Designing a nanobody against a CdiI immunity protein domain-containing protein

The target was a CdiI immunity protein domain-containing protein from Micrococcales.

Target sequence, possibly one domain of the protein: MGERHGKSRPRREDPISYFGAAYFHQDYDLEASEPLGVVRNFAGSVNEETISSLRREIVRLLADAQDEDALAHRWINEADSYYDPRDDGISLRDWFESVVRVLDGRE

Starting nanobody, numbered sequentially along the chain: QVQLVESGGGLVQAGDSLRLSCAASGRTDDVHSMGWFRQAPGKERERVASIYWFFGHTDYADSVKGRFTISRDNAKRTLYLQMNTLKPEDTAVYYCAAYAFRKKSYWGQGTQVTVSS

Structure prediction before any mutation:
Amino acid sequence: MGERHGKSRPRREDPISYFGAAYFHQDYDLEASEPLGVVRNFAGSVNEETISSLRREIVRLLADAQDEDALAHRWINEADSYYDPRDDGISLRDWFESVVRVLDGRE
Amino acid sequence: QVQLVESGGGLVQAGDSLRLSCAASGRTDDVHSMGWFRQAPGKERERVASIYWFFGHTDYADSVKGRFTISRDNAKRTLYLQMNTLKPEDTAVYYCAAYAFRKKSYWGQGTQVTVSS
């Protein structure tokens, strides 16, 4: 009995990492006219379970992060996002809070 | 290493339908999303439709909503764009793009769609 060598699995299945990589890829600015527009398109198109999963992980991140550098590392380096809110004068904390407001339907 | 080859373009009349295909080969297991883009002469490239693996989500440019449908066949590793009710302003070169983890992206060479009035 030989074991079958399987295909590799997706490397990131964590909601924040997937969101950053897949929605804020190299050409994210072709998806919407502003970064929160990408978030609004997402929130308007996916089911509530998906929204809740991402929201929960962002809230957890905001509760646990020690400083802006930790948030930036998570969003830019770990999630591979091409959008750095600091280029717009927006802190990472403010960015993530805005994402949560959109996911909640408040923006 | 991901190679993308578009096909299915051609010359059609306004109101016709056309289906584009994008065959993917190579190491595709890292691909997390794909999309269709288009560029008309003298214009900027624009997004037409996107599809995202993990969340099972599709999204469209406003100009094509209700007329175009993006879909994929995982067994054939092929992305499709069904284009209904074509208009002359849909005339463009259509490109398939794939985005993979670790900031990798891949593009096909494009297929021409021409819609005559």

All structures were computed, and each mutation's effect was inferred from how a predictive model rated the interface, not measured.

The first design changed the nanobody's K to E at position 103, in CDR3, and predicted binding was essentially unchanged. K103 had rested against target D80 and Y82. Glutamate gave up that packing but kept a backbone hydrogen bond to target Q26, while the neighboring binder R102 gained hydrogen bonds to the backbone of target N77 and E78. Gains and losses may have balanced, and the mutation was not kept.

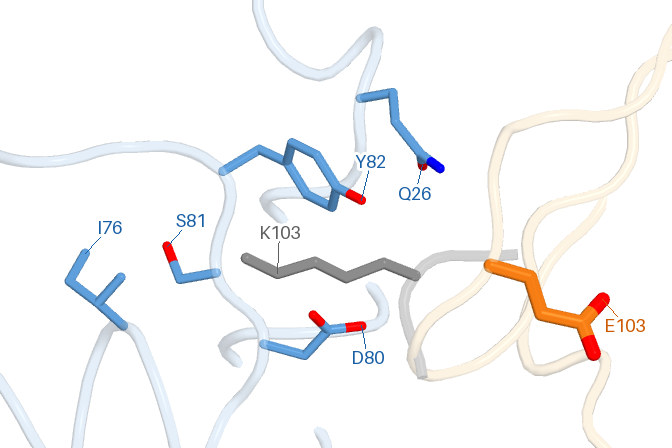
K to E at position 103 near target Q26, D80 and Y82, with the old side chain gray, the new one orange and target residues blue. Dashes in these pictures mark polar contacts in a single prediction; the text follows the consensus of the predictions, so the two can differ.

Mutating S to G at position 50, in CDR2, was predicted to impair binding. The serine hydroxyl had formed a hydrogen bond with target E31. Glycine has no side chain to offer a carboxylate and also loosens the backbone. Either could have mattered, but the nanobody could not be placed reliably on the target, so its new contacts were unknown.

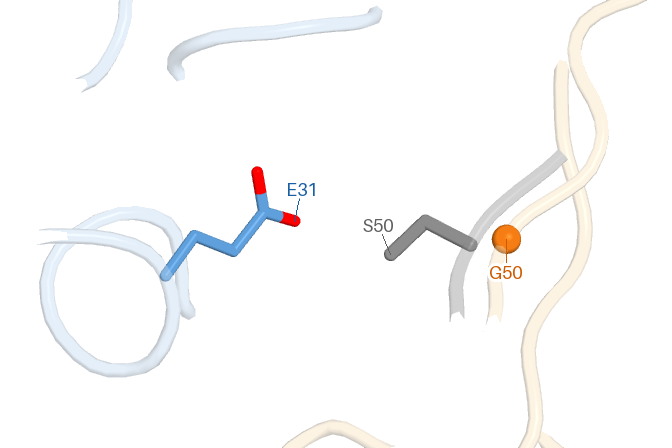
S to G at position 50, beside target E31.

The next design put D in place of S at position 50, and predicted binding was reduced. Where serine had bonded to target E31, aspartate brought one negative charge close to another. Binder Y52 also lost its hydrogen bond to E31. Together with the glycine result, this suggested that the site suited a small, neutral hydrogen bond donor, and S50 stayed.

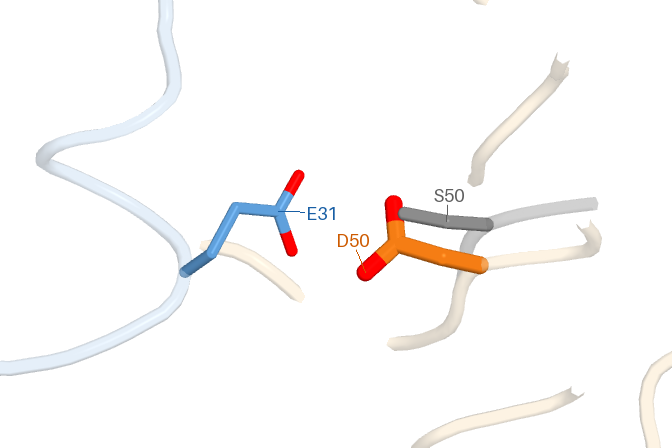
S to D at position 50, beside target E31.

Changing F to Y at position 101, in CDR3, improved predicted binding. Phenylalanine had lain against target R12, Y18 and A21, whereas tyrosine retained only the A21 contact, and binder H32 lost a hydrogen bond to the backbone of that alanine. A hydroxyl can make a partly exposed ring more compatible with water, but the contacts themselves did not explain the gain. This became the best design so far, and Y101 was carried forward.

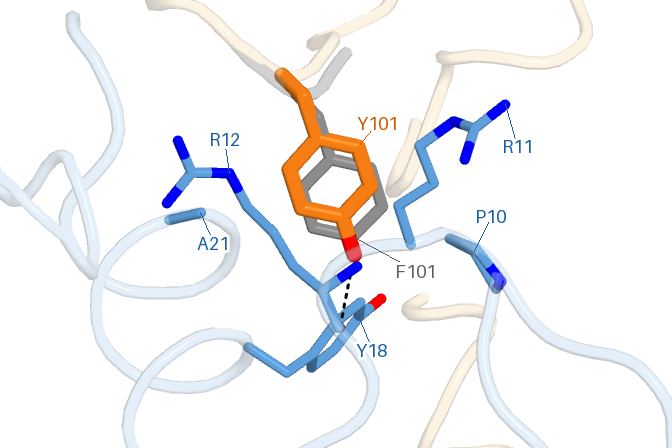
F to Y at position 101, with target R11, R12, Y18 and A21.

On that background, F to L at position 54, in CDR2, reduced predicted binding. The phenyl ring had spanned target E13, D14 and Y18. The smaller leucine reached only Y18, keeping both the packing and the backbone hydrogen bond there. Its contact surface was narrower, although a single substitution could not establish whether size or shape was responsible. Leucine was not adopted.

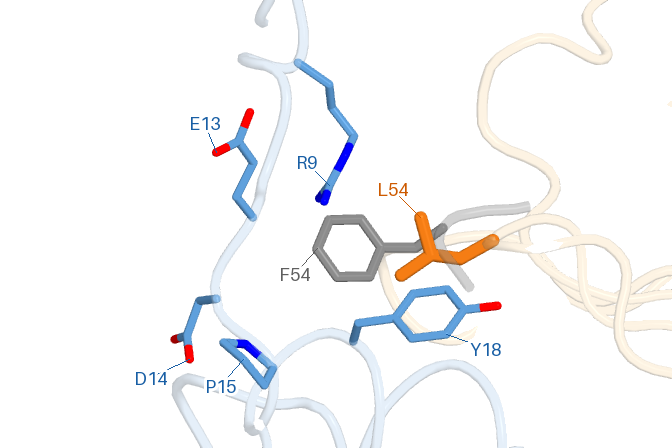
F to L at position 54, with target E13, D14 and Y18.

A design with S to F at position 33, in CDR1, was predicted to bind less well. Serine had only grazed target Y18 and A22. Phenylalanine found a contact with target H25, but binder H32 and W53 lost their backbone hydrogen bonds to target Y18, and binder F55 came away from target Y23. The bulky ring probably disturbed the seating of the surrounding loops, so the new contact came at a net cost. Serine was retained.

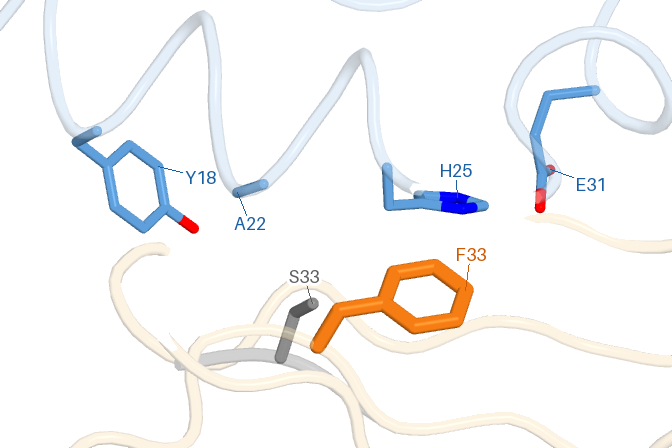
S to F at position 33, among target Y18, A22, H25 and E31.

Two mutations were then combined, S to R at position 33 and K to N at position 103, and predicted binding was greatly reduced. In the best design so far, S33 sat at the edge of contact with target Y18 and A22, while K103 lay against target D80 and Y82 and made backbone hydrogen bonds to target Q26 and Y82. The double mutant gave no dependable bound structure. Arginine may have crowded position 33, but the two effects could not be separated, and both mutations were dropped.

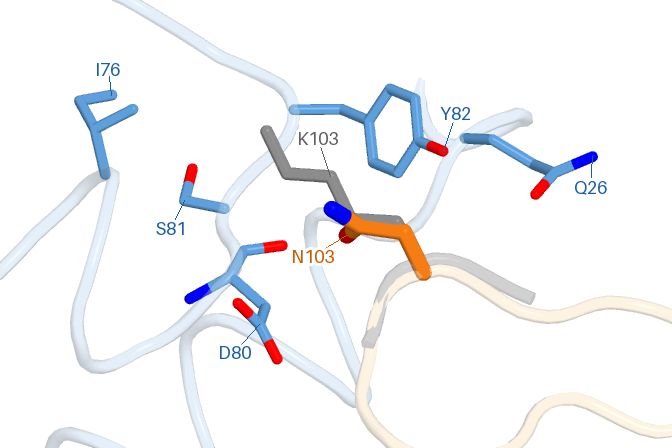
K to N at position 103, near target Q26, D80 and Y82.

Another design paired H to N at position 32, in CDR1, with Y to F at position 52, in CDR2, and predicted binding was improved. N32 preserved the backbone hydrogen bond to target Y18 and the packing against Y18 and A22, giving up only target A21. F52, lacking the hydroxyl, stayed on target A22 and Y23 but no longer touched Y18. Binder S33 now settled against target A22 and hydrogen-bonded to its backbone, suggesting that the smaller side chains allowed a closer fit. This comparison could credit neither mutation alone, and both entered the best design so far.

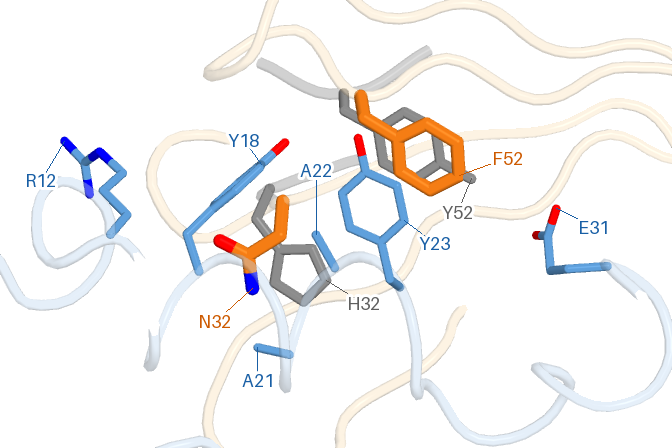
H to N at position 32 and Y to F at position 52, with target Y18, A21, A22 and Y23.

From there, F to L at position 52 was predicted to impair binding severely. The phenyl ring had covered target A22 and Y23, and with leucine the binding arrangement was too uncertain to interpret. Leucine is also hydrophobic, but it is smaller and has no flat face, so hydrophobicity alone appeared insufficient for this patch. The design was set aside.

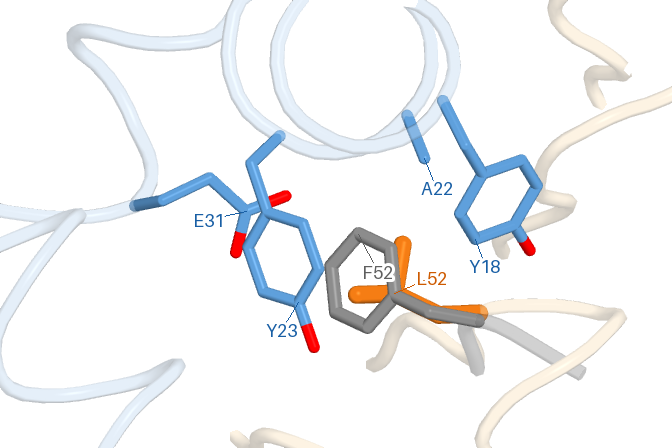
F to L at position 52, with target Y18, A22, Y23 and E31.

With F to K at position 52, predicted binding fell sharply. Lysine still lay against target A22 and Y23 and added a salt bridge to target E31. However, the binder's framework residue R47 lost its own salt bridge to E31, and binder N32 and S33 lost their hydrogen bonds to target Y18 and A22. The new charge seemed merely to replace an existing ion pair while unsettling CDR1, and F52 remained.

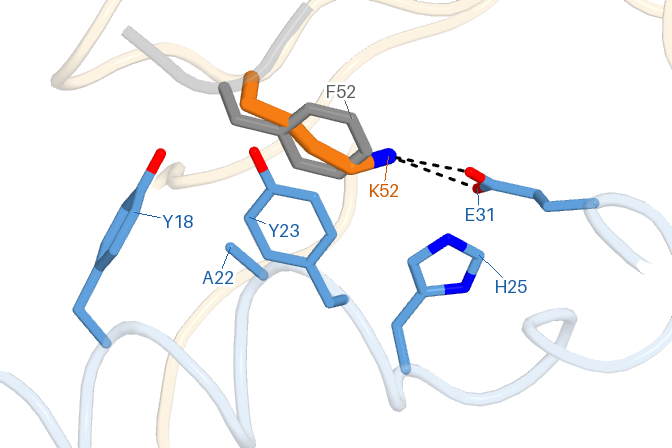
F to K at position 52, with target A22, Y23 and E31.

The mutation F to I at position 54 was predicted to improve binding. Phenylalanine had touched target R12, E13 and Y18 in this background, while isoleucine kept just the packing and backbone hydrogen bond at Y18. Leucine had made those same contacts with the opposite outcome, so contact area could not account for both results. Isoleucine branches closer to the backbone and may have suited the loop better, or the intervening mutations at positions 32 and 52 may have altered the preference. I54 joined the best design so far.

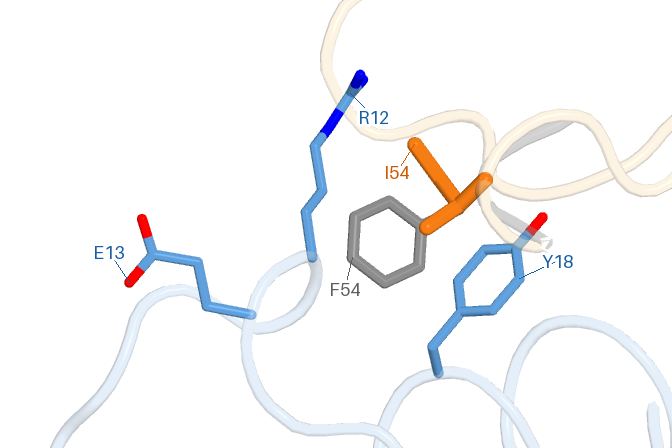
F to I at position 54, with target R12, E13 and Y18.

Reverting F to Y at position 52 greatly reduced predicted binding. Tyrosine kept the contacts with target A22 and Y23, reached target Y18 and hydrogen-bonded to target E31, but binder D59 lost its hold on target N41. An added hydrogen bond need not pay for stripping water from a hydroxyl and making room for it, which may have been the difficulty here. This reversion isolated position 52 and supported keeping phenylalanine, at least alongside N32 and I54.

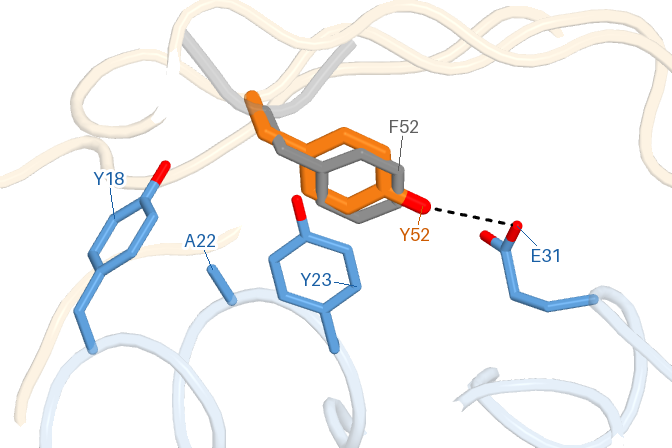
F to Y at position 52, with target Y18, A22, Y23 and E31.

In CDR3, S to G at position 105 left predicted binding about the same. The serine's hydrogen bond to target Q26 disappeared, and glycine hardly reached that residue. Meanwhile, binder Y99 gained packing against Q26, and binder W107 gained packing and a hydrogen bond with target D27. These neighbors may have compensated for the missing hydroxyl. The mutation was not carried forward.

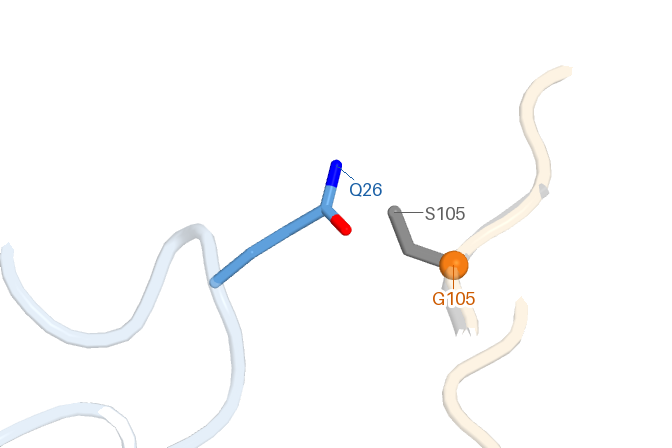
S to G at position 105, beside target Q26.

After Y to I at position 101, predicted binding was similar to that of the best design so far. Tyrosine had by now come to rest on target R11 and A21, with a hydrogen bond to the R11 backbone. Isoleucine made no consistent contact with the target, which implied that those interactions were dispensable and that tyrosine's earlier advantage over phenylalanine might have had another source. Y101 stayed.

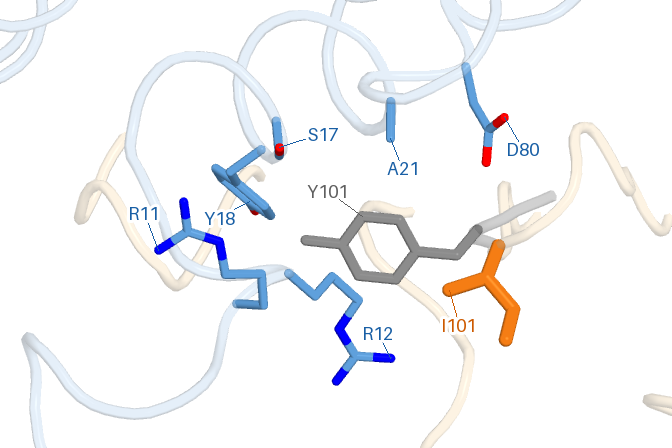
Y to I at position 101, with target R11, R12, Y18 and A21.

A design combining V to I at position 31, in CDR1, with F to I at position 52 was predicted to bind far less well. V31 had only brushed target R12, whereas F52 had been seated on target A22 and Y23. No trustworthy arrangement emerged for the new complex. Given the leucine result at position 52, loss of the ring was the likelier cause, although position 31 was not tested alone. Neither mutation was kept.

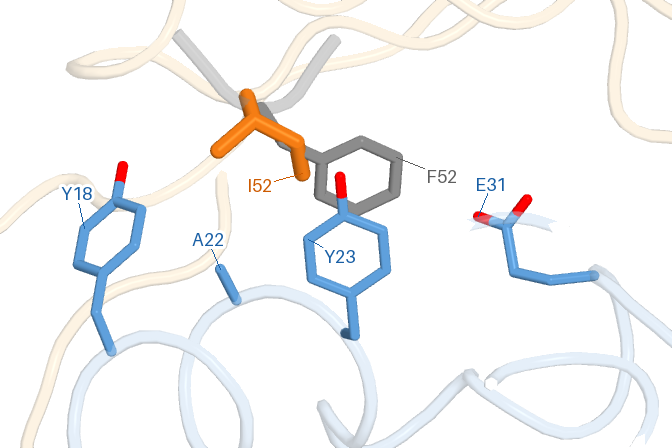
F to I at position 52, with target Y18, A22, Y23 and E31.

Changing D to N at position 59, in CDR2, impaired predicted binding. Aspartate had packed against target N41 and hydrogen-bonded to it, while asparagine made only marginal contact. The two side chains are nearly the same size, but a carboxylate is a stronger hydrogen bond acceptor than an amide and probably held the target's asparagine better. D59 was retained.

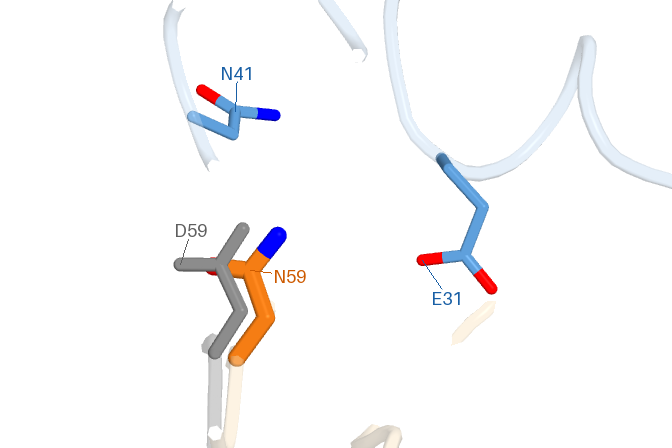
D to N at position 59, with target E31 and N41.

The mutation Y to F at position 99, in CDR3, caused a large drop in predicted binding. Tyrosine had lain against target H25 and D27 and formed a hydrogen bond with D27. Phenylalanine still touched both, along with target E31, but the hydrogen bond was gone and the nanobody shifted on the target. Binder N32 left target Y18, and binder D29 lost a backbone hydrogen bond to target R12. The hydroxyl appeared to help fix the nanobody's orientation, and Y99 stayed.

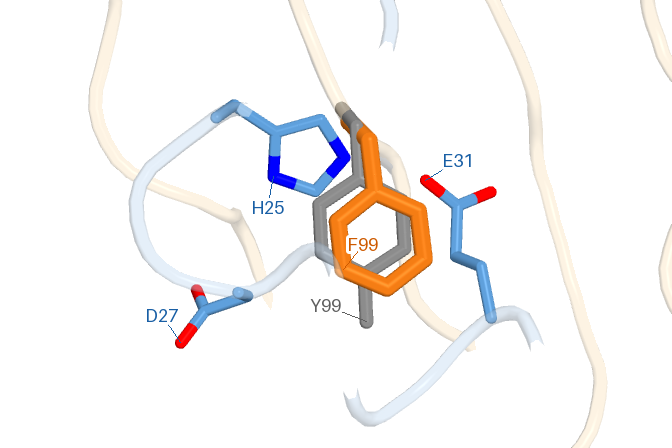
Y to F at position 99, with target H25, D27 and E31 and the previous binder superimposed on the new pose.

Mutating S to T at position 105 was predicted to impair binding strongly. Threonine hydrogen-bonded to target D27 instead of Q26, and the nanobody again moved, separating binder N32 from target Y18 and breaking the bond between binder D29 and target R12. Because glycine had been tolerated here, loss of the Q26 bond was an unlikely explanation by itself. More plausibly, the extra methyl group or the new bonding partner favored a poorer orientation. The mutation was discarded.

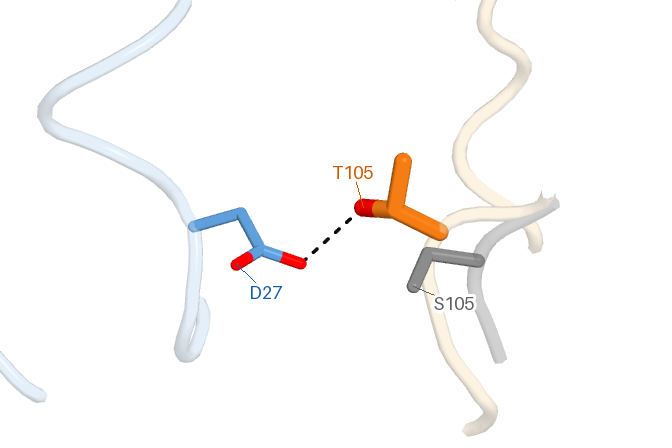
S to T at position 105, beside target D27.

The best design overall carried H to N at position 32, Y to F at position 52, F to I at position 54 and F to Y at position 101. Its predicted binding was greatly improved over that of the starting nanobody, and its interface was modelled with confidence.

Final sequence: QVQLVESGGGLVQAGDSLRLSCAASGRTDDVNSMGWFRQAPGKERERVASIFWIFGHTDYADSVKGRFTISRDNAKRTLYLQMNTLKPEDTAVYYCAAYAYRKKSYWGQGTQVTVSS

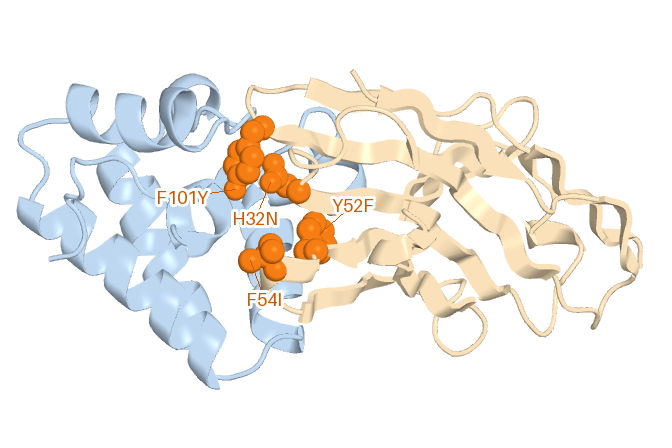
The whole final complex, with the target pale blue, the binder pale orange and the side chains that differ from the start as orange spheres.

The predictions favored a binder that fitted closely over target Y18, A22 and Y23. In the nanobody, this meant phenylalanine at position 52, accompanied by asparagine at 32, isoleucine at 54 and a small serine at 33, with the backbones of residues 32, 53 and 54 bonded to target Y18. Binder F55 and H57 extended the patch toward target F42, and framework F37 and R47 covered target L30, although none of these four was varied. Around this core, the preferred polar pairings were binder S50 and R47 with target E31, binder D59 with target N41, and the hydroxyl of binder Y99 with target D27. Binder positions 101 and 103 each tolerated a substitution that removed contacts, and position 105 accepted serine or glycine.

The predictions disfavored bulk at binder position 33, glycine or a negative charge at 50, aliphatic or positively charged side chains at 52, an amide at 59 and threonine at 105. Leucine at 54 also fared poorly in the one background tested. Even a single hydroxyl had to match its surroundings: the favored ring was phenylalanine against target A22 and Y23, but tyrosine beside target D27.